Target, a glyoxalase/bleomycin resistance/dioxygenase family protein from Myxococcia: MTTGRVATLTFTKLVVDDLDAMCDYYCAVFGLHPGTRERFDDGVGGEPIEEVALVAKPEDLFGSISLMKFESRPPPRPDEVILGFTTPDLPALLDRVRRFGGAPLGKVKDIPLHGIRVAFARDPEGHLCELVELQA

Starting binder, a nanobody numbered sequentially along its chain: EVQLVESGGGLVQPGGSLRLSCAASGFDFDYYFMAWFRQAPGKEREFVAESLDEPYQYYGASVVGRFTMSRDDSKNTVYLQMNSLRAEDTAVYYCAAREFGSGPDSYDYWGQGTLVTVSS

The site comprised two helical stretches of the target, around Asp24 and Arg96–Phe100, and the loop carrying His33 and Pro34. The binder's CDR1 and CDR2 met the target's arginines, CDR2 also reached the loop, and CDR3 lay over Asp24. All structures were predicted, and each effect was obtained by comparing computed interfaces, with nothing measured. Each candidate was made from and compared with the template, the best design up to that point.

The first candidate carried Phe100→Trp + Ser102→Asp in CDR3. The binder's Phe100 had packed against the target's Asp24, Tyr25 and Phe100, and the Ser102 backbone had hydrogen-bonded to Asp24. The predicted interface was plausibly less stable, and the template was kept. No reliable pose emerged. The indole may have been too bulky, or the new carboxylate may have been repelled by Asp24.

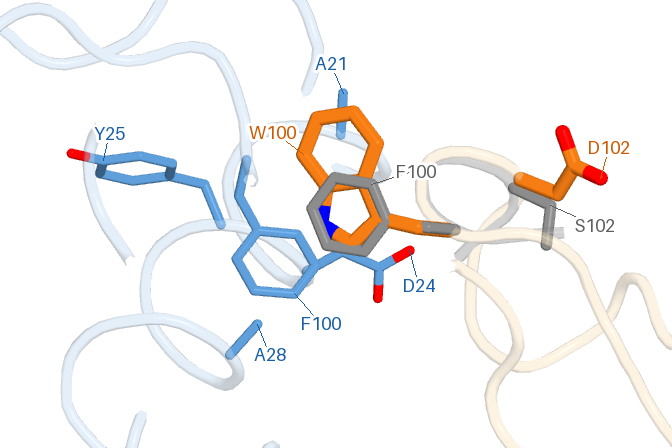
Phe100→Trp + Ser102→Asp near target Asp24, Tyr25 and Phe100, with old side chains gray, new ones orange and target residues blue. Only one of the repeated predictions is pictured each time, with dashes for its possible hydrogen bonds; a bond that most other predictions lack is treated as absent in the text.

Leu52→Ile + Phe100→Tyr altered the same CDR3 ring along with a CDR2 leucine that had rested on the target's Ala28 and Phe100. In the model, this binder appeared to bind less tightly, and it was set aside. Its placement was uncertain. A β-branched isoleucine might fit poorly where leucine lay, although the two mutations were not separated.

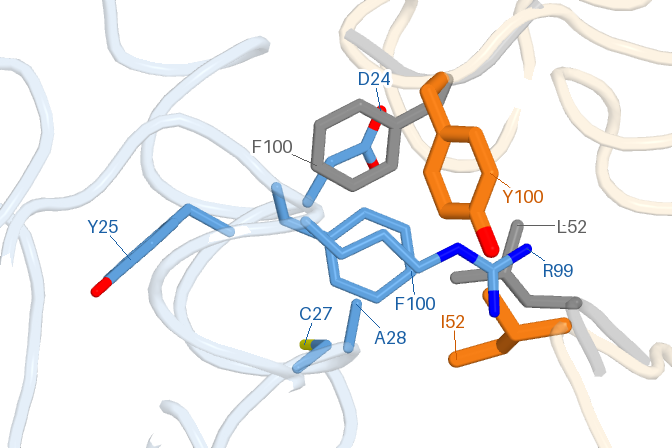
Leu52→Ile + Phe100→Tyr laid onto the template's pose, near target Tyr25, Ala28 and Phe100.

Tyr58→Ala removed a CDR2 ring that had packed against the target's His33 and Pro58. Predicted affinity stood above that of the template, and the candidate replaced it. Alanine only grazed His33, and the binder's Tyr56 also lost its packing there. Lost contacts do not explain a gain, but the large ring may have been awkward to accommodate beside this loop.

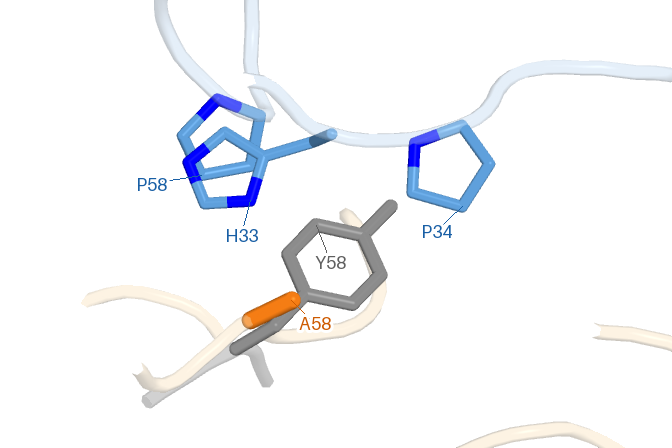
Tyr58→Ala with target His33, Pro34 and Pro58.

Pro55→Glu + Ala58→Asn changed a CDR2 proline that had leaned on the target's Arg96 and the alanine just introduced near His33. The prediction, in short, was likely better binding, and both mutations were carried forward. Glu55 kept the packing on Arg96 and added a salt bridge. Asn58 packed against and hydrogen-bonded to His33, and the binder's Tyr56 regained its contact with that histidine. Either new polar pairing could have contributed.

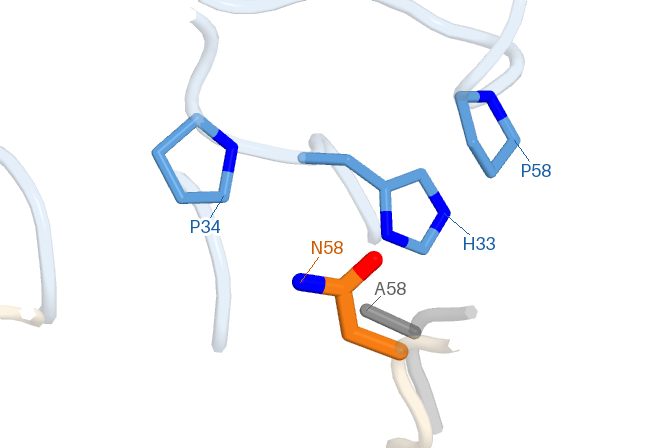
Ala58→Asn with target His33, Pro34 and Pro58.

Tyr59→Val + Phe100→Arg replaced a CDR2 tyrosine with no persistent contact and the CDR3 ring lying on the target's Asp24, Tyr25 and Phe100. All told, the variant was predicted to bind much more weakly, and it was dropped. Val59 brushed the target's His33 and Pro58. Arg100 touched the target's Phe100 and hydrogen-bonded to the Arg99 backbone, but no longer covered Asp24 or Tyr25. The binder's Tyr56 and Pro104 lost their packing on His33 and Pro34, respectively. A flexible, charged chain was probably a poor substitute for the ring.

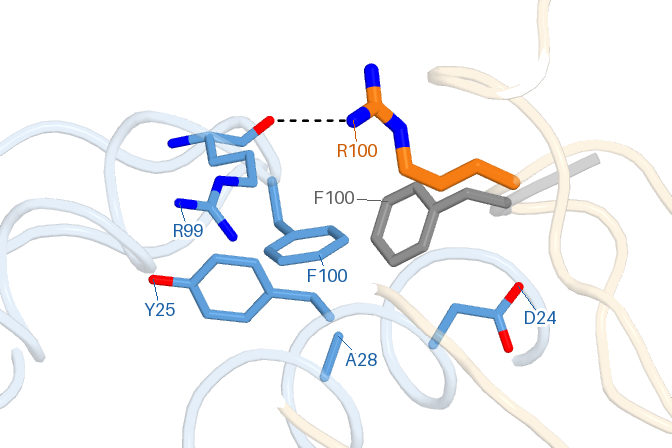
Phe100→Arg with target Asp24, Tyr25, Arg99 and Phe100.

Next came Tyr31→Glu + Asp53→Tyr. In CDR1, Tyr31 had packed on the target's Arg99 and Phe100 and hydrogen-bonded to the Arg99 backbone, while Asp53 in CDR2 had formed salt bridges with Arg96 and Arg99. The modelled interface was plausibly as stable as before, so the template stayed. Glu31 made no lasting contact, but Tyr53 packed on the target's Ala28, Arg96 and Phe100 and hydrogen-bonded to the Ala28 backbone. The new ring may have offset the lost interactions.

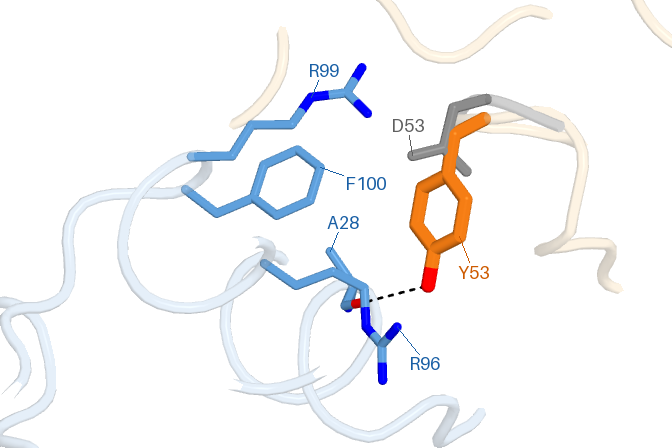
Asp53→Tyr with target Ala28, Arg96, Arg99 and Phe100.

In Tyr56→Arg + Gly103→Ser, the CDR2 tyrosine had lain against the target's Cys27, Gly31 and His33 and hydrogen-bonded to the Leu32 backbone. The CDR3 glycine had bonded to Asp24 through its own backbone. The binder appeared in the prediction to bind far less tightly and was not retained. No dependable pose was found. Losing the ring or crowding the CDR3 turn could each have been responsible.

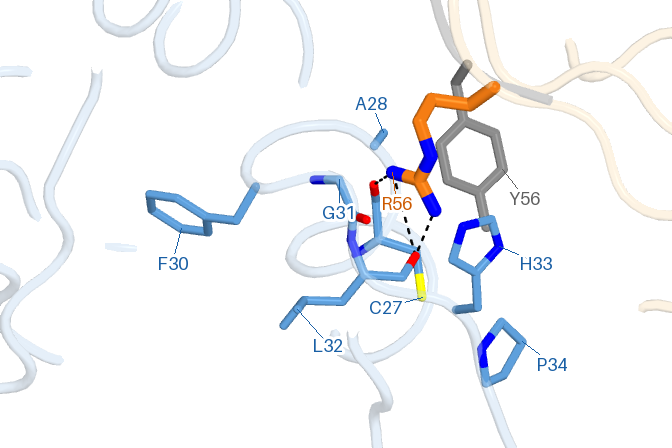
Tyr56→Arg with target Cys27, Gly31, Leu32 and His33.

Gly101→Asp + Gly103→Ala added side chains to two CDR3 residues whose backbones had hydrogen-bonded to the target's Asp24, with Gly101 also bonding to the Ala21 backbone. Computed affinity fell far below that of the template, which was kept. The complex could not be modelled with confidence. Glycine permits close approach and unusual backbone angles, and the loop may have needed both to wrap Asp24.

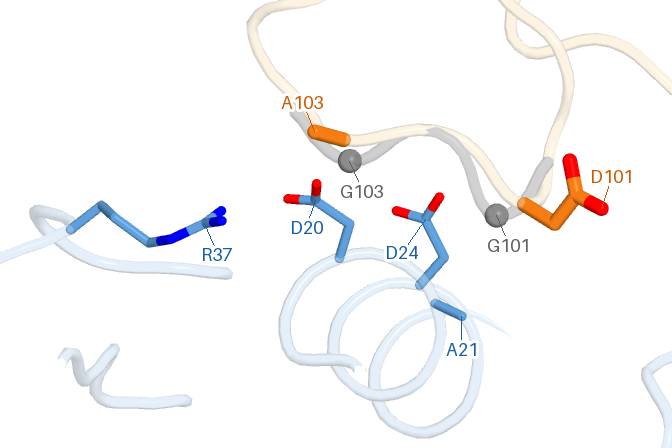
Gly101→Asp + Gly103→Ala laid onto the template's pose, near target Asp20, Ala21 and Asp24.

Tyr56→Arg was then made alone, again removing the ring that met the target's Cys27 and Gly31–His33. The outlook was likely much worse binding, and the template was unchanged. There was again no trustworthy pose, so this mutation was damaging even without Gly103→Ser. Arginine presumably could not reproduce the flat packing and backbone hydrogen bond of tyrosine.

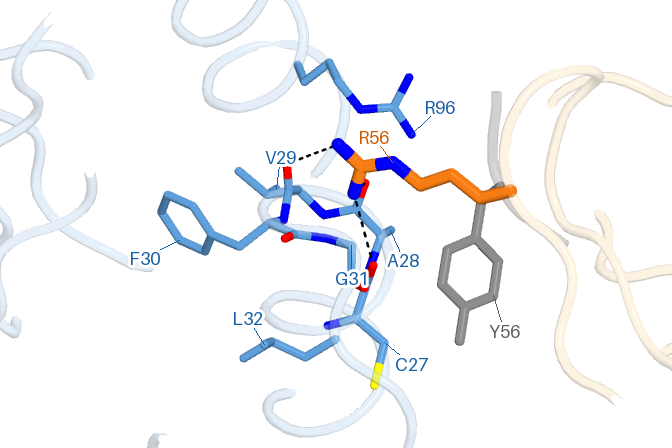
Tyr56→Arg with target Cys27, Ala28, Gly31 and Leu32.

Arg98→Gln + Phe100→Thr changed the CDR3 arginine that had formed a salt bridge with the target's Asp24 and the ring that had covered Asp24, Tyr25 and Phe100. Overall, the variant was expected to bind far more weakly and was discarded. Its pose was unresolved. Glutamine lacks the charge and threonine the broad surface, and either loss could have mattered.

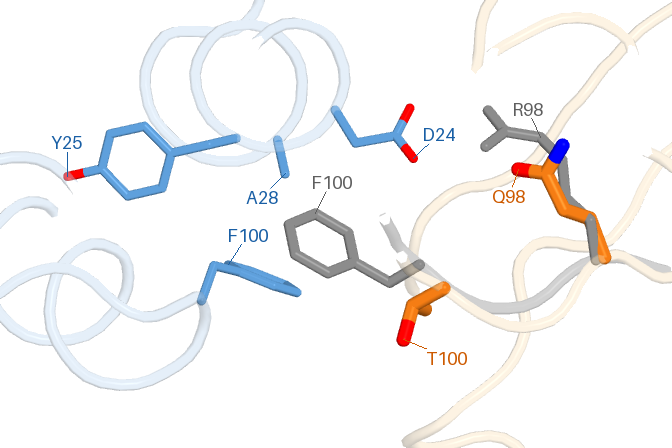
Arg98→Gln + Phe100→Thr laid onto the template's pose, near target Asp24, Tyr25 and Phe100.

Tyr59→Leu altered the CDR2 position that had no steady partner on the target. The computed interface was plausibly as stable as before, and the mutation was not adopted. Leu59 likewise stayed clear, and the binder's Tyr56 lost its packing on His33 at no evident cost. This tolerance suggested that Phe100→Arg had been the main liability in the earlier pairing with Tyr59→Val.

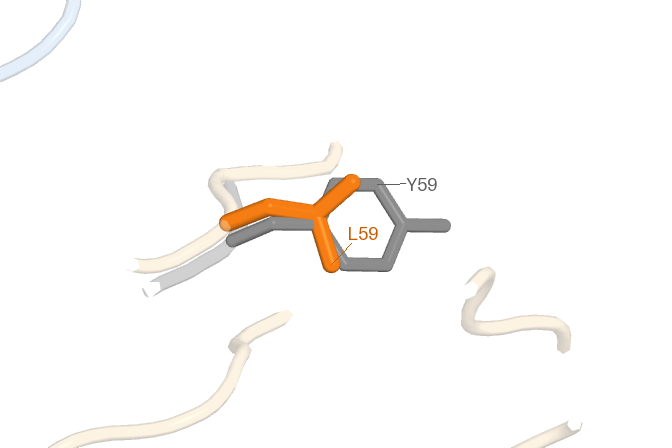
Tyr59→Leu, with no target residue close enough to be drawn.

Glu99→His replaced a CDR3 residue that had only skimmed the target's Asp24. As modelled, the binder appeared to bind much less tightly, and the template stood. No convincing pose was obtained. So slight a contact does not explain the result, and the glutamate may instead have supported the shape of CDR3.

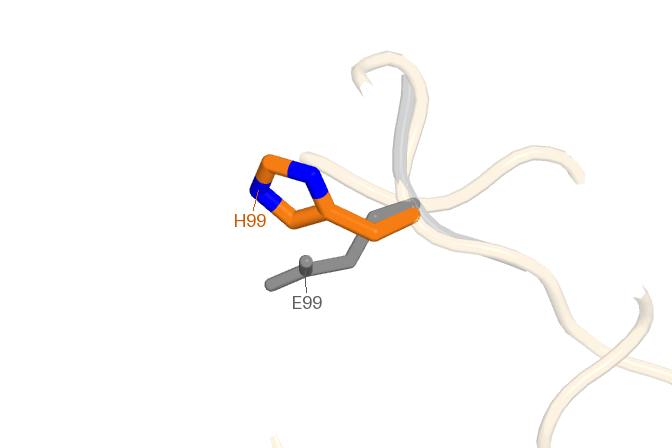
Glu99→His laid onto the template's pose, with no target residue close enough to be drawn.

Glu55→Asp + Gly103→Pro shortened the CDR2 side chain that had packed and paired with the target's Arg96, and replaced a glycine bonded to Asp24. Predicted affinity lay far below that of the template, and neither mutation was kept. Asp55 retained the salt bridge without the packing. Pro103, which has no backbone NH to donate, lost the Asp24 bond and only grazed the target's Asp20. Also gone were the binder's Gly101 bond to Ala21, Ser102 bond to Asp24 and Tyr56 packing on His33. A distorted CDR3 was the likelier cause, though it was not isolated.

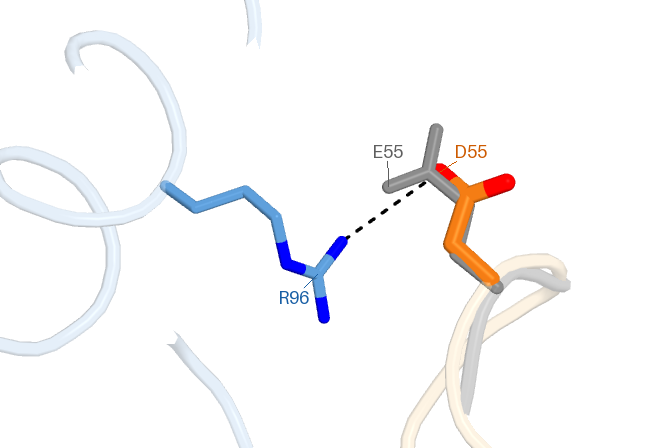
Glu55→Asp with target Arg96.

Tyr31→Thr + Phe100→His changed two binder rings, the first of which had met the target's Arg99 and Phe100, and the second Asp24, Tyr25 and Phe100. In brief, much worse binding was predicted, and the candidate was dropped. Thr31 made no stable contact, and His100 packed on the target's Asp24 and Phe100 but not Tyr25. The binder's Tyr56 contact with His33 and Gly101 bond to Ala21 also disappeared. The smaller, more polar imidazole may have filled the site poorly, with nothing to compensate for the loss of Tyr31.

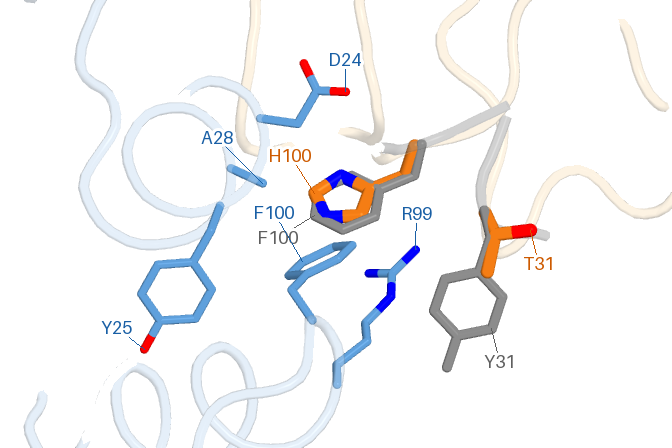
Tyr31→Thr + Phe100→His with target Asp24, Tyr25, Arg99 and Phe100.

Gly101→Asn changed only the glycine whose backbone had bonded to the target's Ala21 and Asp24. On balance, the variant was computed to bind far more weakly, leaving the template in place. It could not be positioned reliably. Since even a neutral side chain was disruptive, lack of room or backbone strain seemed more likely than charge repulsion alone.

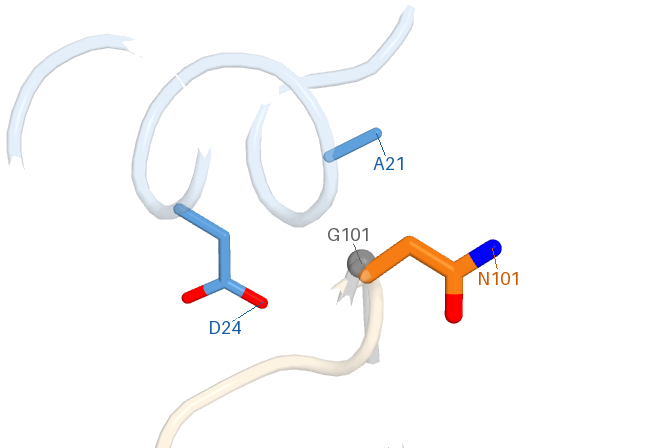
Gly101→Asn laid onto the template's pose, near target Ala21 and Asp24.

Phe100→Tyr + Ser106→Asn added a hydroxyl to the ring on the target's Asp24, Tyr25 and Phe100, and replaced a CDR3 serine with no regular contact. The predicted interface was plausibly more stable, and this candidate became the template. Tyr100 preserved the packing and added hydrogen bonds to the backbones of the target's Tyr25 and Phe100, while Asn106 lightly touched Asp20. The new bonds offered a reasonable explanation, although Asn106 may have contributed. The earlier setback with Tyr100 may therefore have reflected Leu52→Ile or the different template.

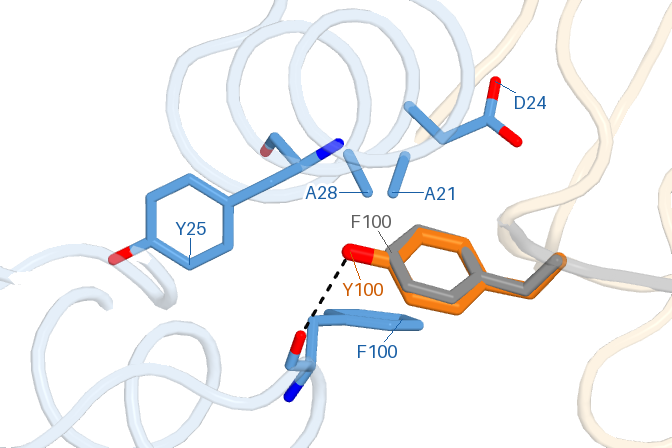
Phe100→Tyr with target Asp24, Tyr25, Ala28 and Phe100.

Asp30→Gln + Tyr59→Asn replaced a CDR1 aspartate that had formed a salt bridge with the target's Arg99 and a tyrosine that now brushed the target's Pro58. In the model, the binder appeared to bind just as tightly, and the template was retained. Gln30 reached Arg99 through a backbone hydrogen bond, Asn59 made no steady contact, and the binder's Tyr31 lost its bond to the Arg99 backbone. The salt bridge may have been too exposed to solvent to contribute much.

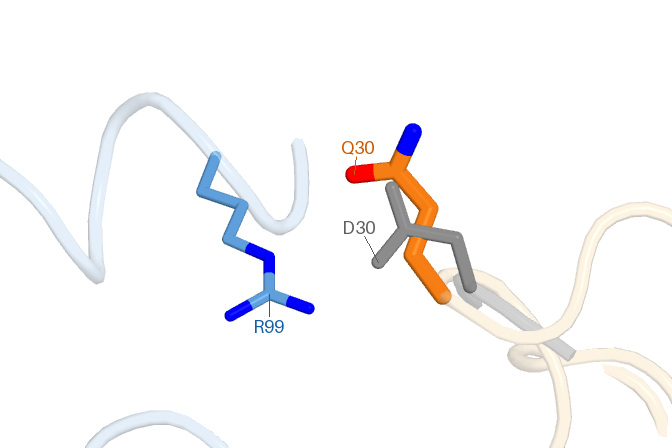
Asp30→Gln with target Arg99.

The best design carried Pro55→Glu + Tyr58→Asn + Phe100→Tyr + Ser106→Asn relative to the start. Its interface was modelled with confidence and its predicted binding was far better, although Glu55 now packed on the target's Arg96 without a persistent salt bridge.

Final binder: EVQLVESGGGLVQPGGSLRLSCAASGFDFDYYFMAWFRQAPGKEREFVAESLDEEYQNYGASVVGRFTMSRDDSKNTVYLQMNSLRAEDTAVYYCAAREYGSGPDNYDYWGQGTLVTVSS

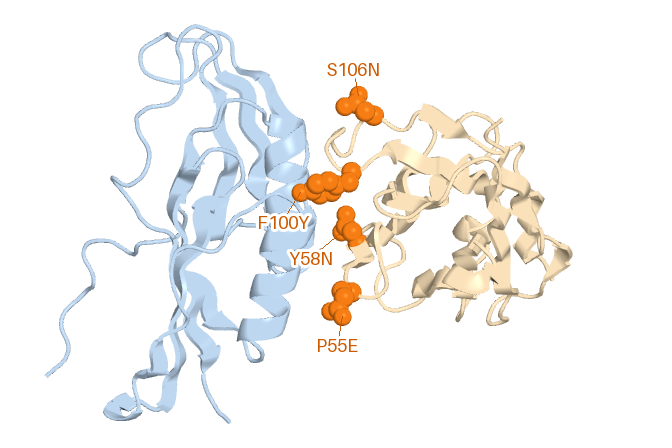
The final complex, with the target pale blue, the binder pale orange and side chains that differ from the start as orange spheres.

The predictions favored a binder that enclosed the target's Asp24 with the Gly101–Ser102–Gly103 backbone and the positive charge of Arg98. They favored a six-membered aromatic ring at binder position 100, with tyrosine able to bond to the target's backbone as well. In CDR2, they favored Tyr56 against the target's Cys27 and Gly31–His33, and a smaller residue than tyrosine at 58, where asparagine could bond to His33. The binder's Leu52 supplied nonpolar packing and Glu55 lay along the target's Arg96, though neither was tested alone. Binder positions 30, 31, 53 and 59 accepted some changes, so the salt bridges to the target's arginines seemed replaceable. The predictions argued against a side chain at 101, arginine at 56 and histidine at 99. On evidence from paired mutations only, they also disfavored replacing Gly103 or Arg98, isoleucine at 52, aspartate at 102, and tryptophan, arginine, threonine or histidine at 100.